# A nanobody against a bacterial Mrr-like N-terminal domain

The target is a bacterial restriction system protein Mrr-like N-terminal domain-containing protein.

Target sequence: MAIPDFQSTMLPLLQFAGDGKEHSLRESIDALADHFRLTEAERKELLPSGYQPILDNRVSWARTYLTRAGLLKSTRRGHYAIADLGRQVLAENPDRLSTRFLMQFEAFREFHTTRRDRSASESVATEEKENQSITPEESLESAYERLREELANEILQQVKAMS

Starting nanobody, numbered sequentially along the chain: QVQLQESGGGLVQAGGSLRLSCAAAGRTSSIISMGWFRQAPGKEREFVGTMNWEDGITYYADSVKGRFIISRDNAKNTVYLQMNSLKPEDTAVYYCAALVRLSRSVLQRFYWGQGTQVTVSS

Computed backbone of the complex, before any changes:
Amino acid sequence: MAIPDFQSTMLPLLQFAGDGKEHSLRESIDALADHFRLTEAERKELLPSGYQPILDNRVSWARTYLTRAGLLKSTRRGHYAIADLGRQVLAENPDRLSTRFLMQFEAFREFHTTRRDRSASESVATEEKENQSITPEESLESAYERLREELANEILQQVKAMS
Amino acid sequence: QVQLQESGGGLVQAGGSLRLSCAAAGRTSSIISMGWFRQAPGKEREFVGTMNWEDGITYYADSVKGRFIISRDNAKNTVYLQMNSLKPEDTAVYYCAALVRLSRSVLQRFYWGQGTQVTVSS
Repeated sequence: MAIPDFQSTMLPLLQFAGDGKEHSLRESIDALADHFRLTEAERKELLPSGYQPILDNRVSWARTYLTRAGLLKSTRRGHYAIADLGRQVLAENPDRLSTRFLMQFEAFREFHTTRRDRSASESVATEEKENQSITPEESLESAYERLREELANEILQQVKAMS
Repeated sequence: QVQLQESGGGLVQAGGSLRLSCAAAGRTSSIISMGWFRQAPGKEREFVGTMNWEDGITYYADSVKGRFIISRDNAKNTVYLQMNSLKPEDTAVYYCAALVRLSRSVLQRFYWGQGTQVTVSS
């Protein structure tokens, strides 16, 4: 099974918290890896930068988004529990949580709008990416690889033109 | 599959008490928690309180803390809601809810009772 995208981790993460207990991020990552039946190789697969595992990054951002939407609450450093609003969302038996779904919550709109304003002044395409299944770190790494590819092509064209 | 059957709703004066019951039947071994939500006319359904089945720990919405008490009878797979010091704003349809583990460690679903009306007159 492939490593789940960022938005695909949000509902399972909220469900994991559904017992009302305090959970750590590491505990949550392990539970979601089991839920998605990831192999050891998939659990350890790193971002292209090498900084952290892809799954860890995606679950960390899911926890952040759910917390900013008010569905989770921080209890102490590195720990969280489900909030009353999160219980109400689970009670609807949703099939999926998405960034678009989270926009119904005022606190999340404020968080999401502030983050967009700082980075999105130039990009209509960024709005479509915000609804897609990648994290900010993944988006940054993709943009870097595209830039490197464009530079390599320019150098090749210059070499050809010298003949 | 879990079926929930509620009882105990009714009309009560402000300051009074009422006790709701909810019995679970079916695949009850997979119940994670049982509890209560309520919906007042024109409002969204809101969380009232729940009891975690494994350890008996309860969680309550702030609006009912200190007034409402959740208890259970493990032998009957039954949860109770004791509502004390009732206020007119507690008037709502009260729904029993069971959170049930489906097949994987995190996959779960809520199952609902039919609802029972609680009316608190001033």

All structures and binding changes described here are computed, and none has been confirmed by measurement.

## Glutamate 54 to aspartate, arginine 109 to leucine

The binder's Glu54, in CDR2, forms a salt bridge with target Lys21, while Arg109, in CDR3, rests against target Asn93. With both swaps, binding is expected to fall sharply relative to the starting design, which remains the working design.

The new residues keep both contacts, but binder Gln108 loses its side-chain hold on target Gln15. Removing the arginine may unsettle this stretch of CDR3.

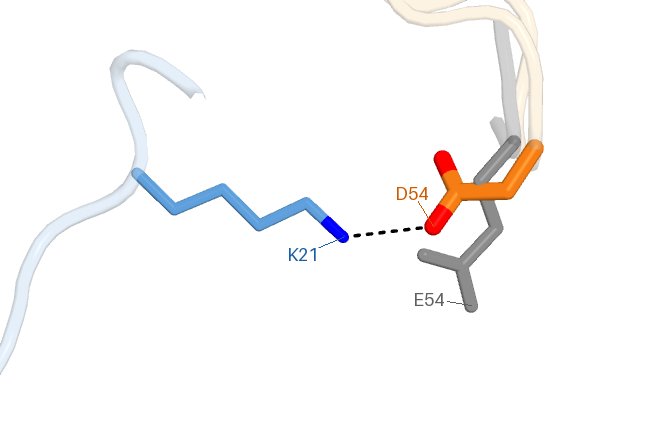
Glutamate 54 to aspartate beside target Lys21, with the old side chain gray, the new one orange and the target blue. In every panel, a dashed line is a polar contact in that particular model; only those that persist from model to model count as bonds in the text.

## Arginine 104 to aspartate, serine 105 to glycine

In CDR3, Arg104 only grazes target Arg37, and Ser105 has no lasting partner. If we introduce these swaps, the prediction is much looser binding.

Asp104 gains a hydrogen bond to target His35, but binder Val106 leaves target Pro12 and Phe16. That lost hydrophobic packing probably outweighs the polar gain.

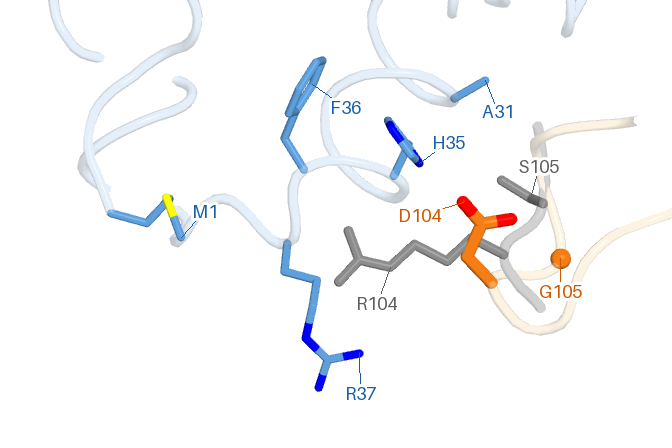
Arginine 104 to aspartate and serine 105 to glycine near target His35 and Arg37.

## Glutamate 54 to glutamine, arginine 104 to isoleucine

This mutant neutralizes binder Glu54, the partner of target Lys21, and Arg104, at the fringe of the interface. The computed verdict is severe impairment.

Neither replacement holds a steady contact, and binder Tyr59 loses its hydrogen bond to the backbone of target Gly20. The missing salt bridge may contribute, though Arg104 could matter more than its contacts suggest.

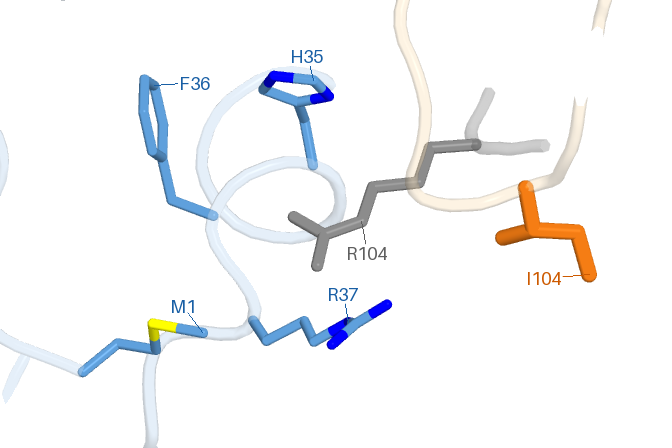
Arginine 104 to isoleucine near target His35, Phe36 and Arg37.

## Leucine 107 to serine, arginine 109 to methionine

Binder Leu107 brushes target Gln15 and His35, and Arg109 lies against target Asn93. Once both are swapped, predicted binding drops far below that of the working design.

The mutant cannot be placed reliably on the target, so contacts offer no explanation.

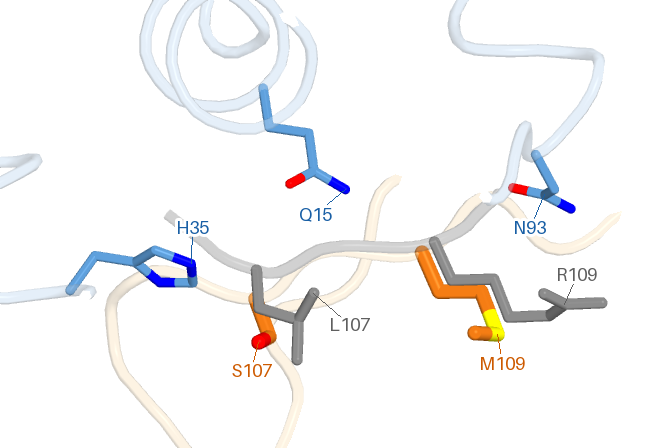
Leucine 107 to serine and arginine 109 to methionine, overlaid on the earlier pose, near target Gln15, His35 and Asn93.

## Isoleucine 57 to glutamate, leucine 107 to alanine

Ile57, in CDR2, has no consistent target contact, and Leu107 only skims target Gln15 and His35. With these swaps, we expect tighter binding, and the mutant becomes the working design.

Glu57 forms a salt bridge with target Lys21 as binder Glu54 gives up its own, and Ala107 stays peripheral. Extra negative charge near the lysine may help, but neither swap is tested alone.

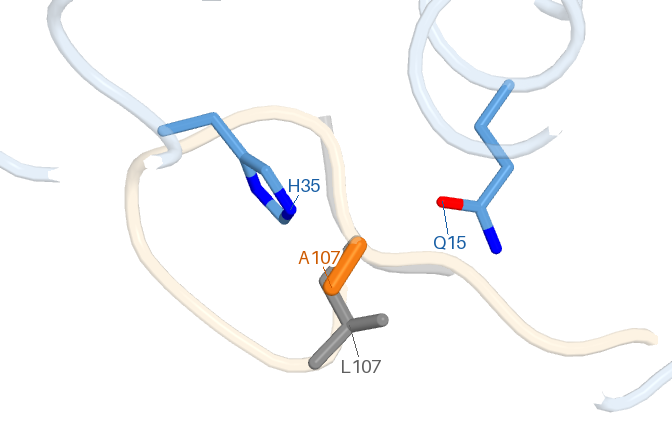
Leucine 107 to alanine beside target Gln15 and His35.

## Serine 103 to glycine, phenylalanine 110 to tyrosine

In CDR3, Ser103 has no regular partner. Phe110 sits against target Leu90 and Ala91, with its backbone hydrogen-bonded to target Asn93. The predicted verdict is improvement, and both swaps join the working design.

Tyr110 preserves those contacts, Gly103 adds none, and binder Arg104 nears the like charge of target Arg37. These contacts do not explain the gain; glycine might ease a turn in the loop.

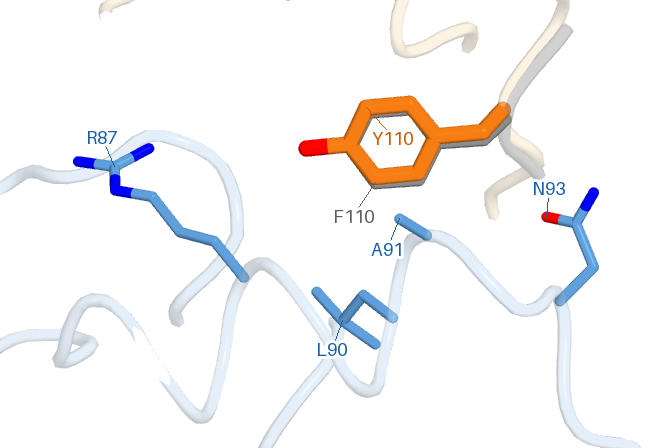
Phenylalanine 110 to tyrosine beside target Leu90, Ala91 and Asn93.

## Tyrosine 59 to phenylalanine, leucine 99 to aspartate

Tyr59, in CDR2, lies against target Gly20 and Arg87, while Leu99, in CDR3, covers target Gly18. This mutant is expected to bind far more weakly than the working design.

No dependable pose emerges. Placing a carboxylate where leucine was sheltered could be costly, as could losing the tyrosine hydroxyl.

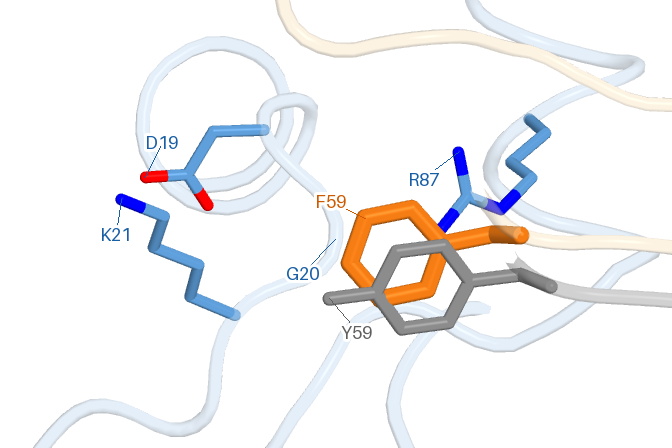
Tyrosine 59 to phenylalanine near target Gly20 and Arg87.

## Tyrosine 59 to lysine, serine 105 to isoleucine

Binder Tyr59 spans target Gly20 and Arg87, and Ser105 now touches and hydrogen-bonds to target His35. If both are swapped, modelled binding becomes much looser.

Lys59 hardly reaches the tyrosine's partners, and Ile105 meets target Phe16 instead of His35. A positive charge is probably unwelcome near target Arg87 and Lys21.

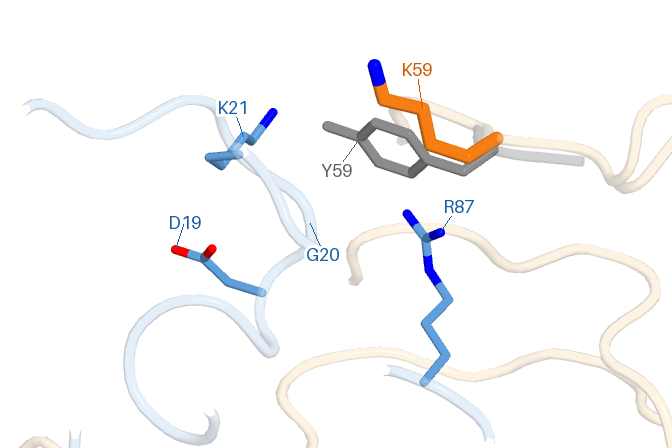
Tyrosine 59 to lysine near target Gly20, Lys21 and Arg87.

## Threonine 50 to aspartate, aspartate 55 to glutamine

In CDR2, Thr50 grazes target Arg87 and Asp55 forms a salt bridge with target Lys21. The computed verdict is essentially no change, so the working design stands.

Asp50 gains a salt bridge to Arg87, while Gln55 merely leans on Lys21. The gained and lost ion pairs may cancel.

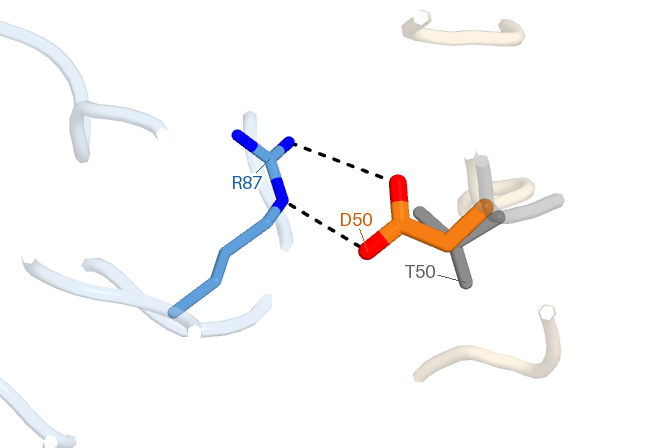
Threonine 50 to aspartate beside target Arg87.

## Asparagine 52 to lysine, aspartate 55 to leucine

Binder Asn52 hydrogen-bonds to the backbone of target Asp19, and Asp55 pairs with target Lys21. With these swaps, binding is expected to decrease steeply.

The mutant's position on the target is uncertain. Adding a positive charge and removing a negative one plausibly makes CDR2 a poor match for Lys21.

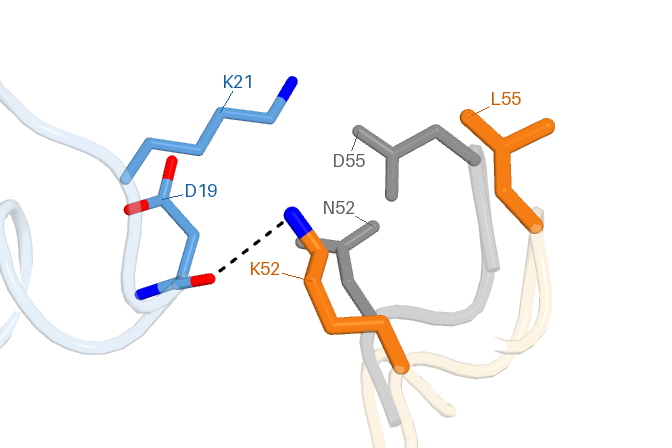
Asparagine 52 to lysine and aspartate 55 to leucine near target Asp19 and Lys21.

## Serine 105 to alanine, alanine 107 to leucine

Binder Ser105 hydrogen-bonds to target His35, and Ala107 lightly touches target Gln15 and His35. If we introduce this pair, predicted binding holds steady, and the working design is retained.

Ala105 still nestles against His35, and Leu107 remains marginal. Unless the effects offset, neither the serine hydroxyl nor a small residue at 107 seems essential.

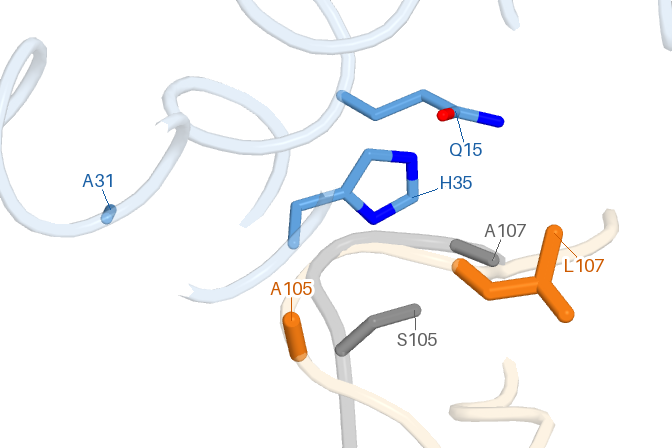
Serine 105 to alanine and alanine 107 to leucine near target Gln15, Ala31 and His35.

## Tyrosine 59 to glutamine, glutamine 108 to tyrosine

Binder Tyr59 contacts target Gly20 and Arg87, while Gln108 lies along target Gln15 and hydrogen-bonds to its backbone. The predicted verdict is impairment.

Gln59 hydrogen-bonds to both Arg87 and the Gly20 backbone but no longer packs against the arginine. Tyr108 touches Gln15 and bonds to it through its own backbone. Polar bonds may be a poor substitute for the ring at 59.

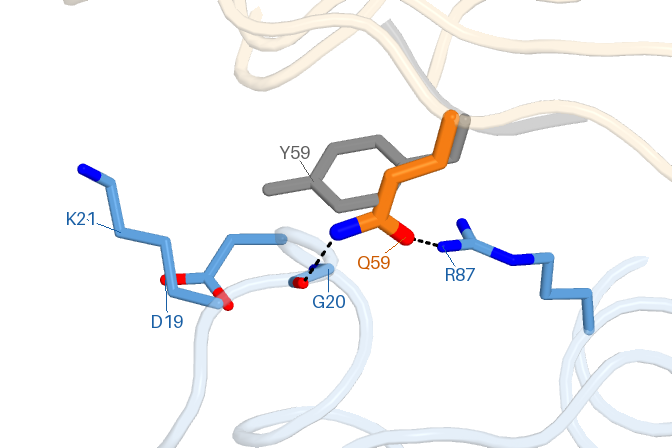
Tyrosine 59 to glutamine beside target Gly20 and Arg87.

## Tyrosine 59 to histidine, tyrosine 110 to serine

Binder Tyr59 rests on target Gly20 and Arg87, and Tyr110 meets target Leu90, Ala91 and Asn93. This mutant is expected to stay level with the working design and is not adopted.

His59 keeps a ring against Arg87 and hydrogen-bonds to target Asp84, perhaps compensating for leaving Gly20. Ser110 loses Leu90 but retains Ala91 and the backbone bond to Asn93.

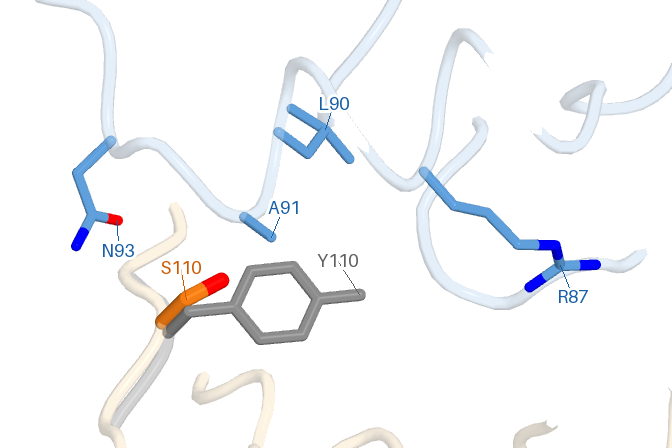
Tyrosine 110 to serine near target Leu90, Ala91 and Asn93.

## Glutamate 57 to serine, valine 106 to isoleucine

Binder Glu57 by now has no steady contact, whereas Val106 fits among target Pro12, Gln15, Phe16 and His35. With both swaps, we expect looser binding.

Ser57 finds no partner, and Ile106 additionally reaches target Ala31 and Leu32. However, binder Ser105 leaves His35, and Tyr59 trades target Gly20 for hydrogen bonds to target Lys73 and Asp84. The added bulk may shift the binder, or the lost charge may matter at a distance.

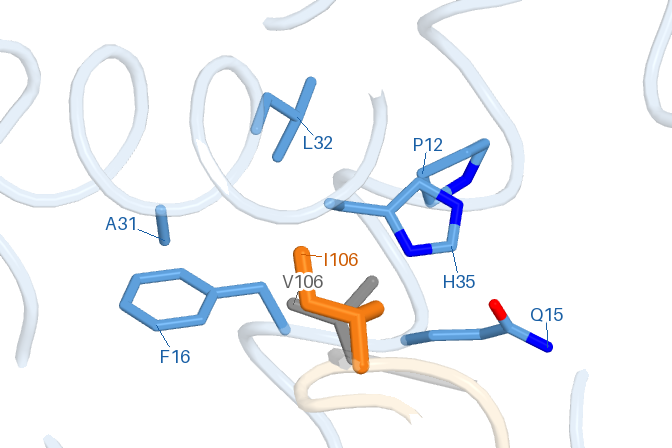
Valine 106 to isoleucine among target Pro12, Phe16, Ala31, Leu32 and His35.

## Arginine 109 to glutamate, tyrosine 110 to aspartate

Binder Arg109 touches target Asn93, and Tyr110 covers target Leu90 and Ala91. The computed verdict on making both acidic is major impairment.

No trustworthy pose results. Adjacent carboxylates probably suit this partly nonpolar surface badly, and the arginine's loss may again contribute.

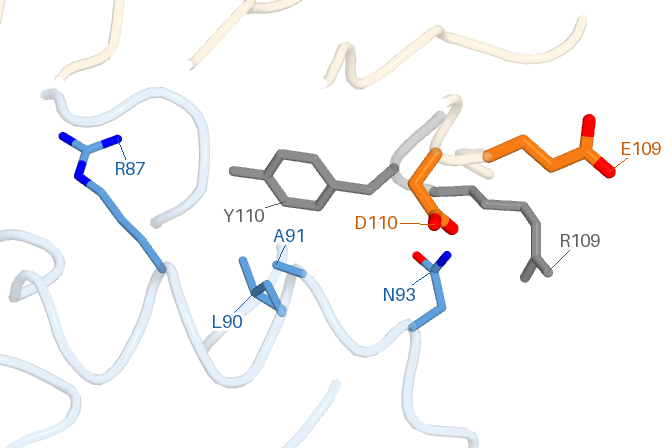
Arginine 109 to glutamate and tyrosine 110 to aspartate, overlaid on the earlier pose, near target Leu90, Ala91 and Asn93.

## Serine 33 to threonine, glutamine 108 to threonine

Ser33, in CDR1, has no persistent contact, and Gln108 uses its side chain to hold target Gln15. Once these swaps are made, binding is expected to increase, and both are carried forward.

Thr33 gains contact with target Asp19, plausibly through its added methyl group. Thr108 bonds to Gln15 through its backbone alone. Either swap could supply the gain.

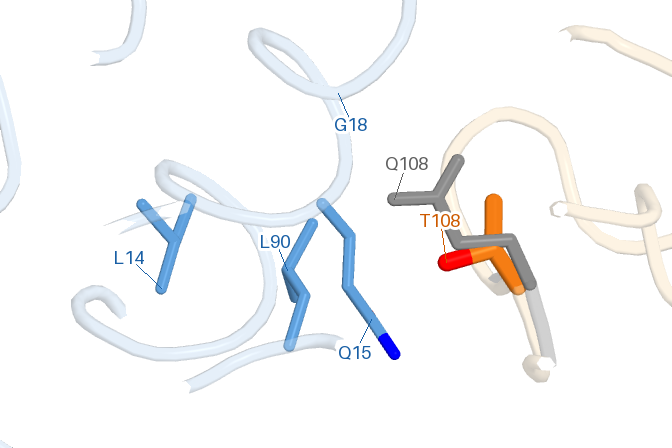
Glutamine 108 to threonine near target Leu14, Gln15, Gly18 and Leu90.

## What the target wants

The best design carries Thr33, Glu57, Gly103, Ala107, Thr108 and Tyr110. It has a confidently modelled interface and is predicted to bind far better than the start.

Final sequence: QVQLQESGGGLVQAGGSLRLSCAAAGRTSSIITMGWFRQAPGKEREFVGTMNWEDGETYYADSVKGRFIISRDNAKNTVYLQMNSLKPEDTAVYYCAALVRLGRSVATRYYWGQGTQVTVSS

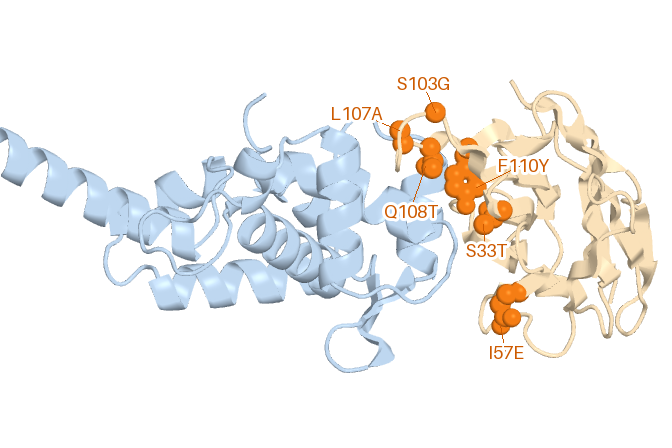
The final complex, with the target pale blue, the binder pale orange and the changed side chains as orange spheres.

The predictions favor nonpolar packing against two helical patches. Binder Val106 fits target Pro12, Phe16, Ala31 and His35, with a small residue beside it at 105. Framework Phe37, Phe47 and Trp112, never varied, join Tyr110 along the target helix bearing Arg87 to Ala91. Binder Leu99 covers target Gly18, and the backbones at 108 and 110 bond to target Gln15 and Asn93.

Around the target's Asp19 to Lys21 loop, the predictions favor Ile32 and Thr33 for packing, Asn52 for a backbone bond, and an acidic CDR2 facing the lysine. Position 59 does best with tyrosine or histidine against target Arg87.

They disfavor lysine at 52 or 59, acids at 99 or 110, and replacing Arg104 or Arg109. Because every mutant pairs two swaps, these remain tendencies rather than rules for single residues.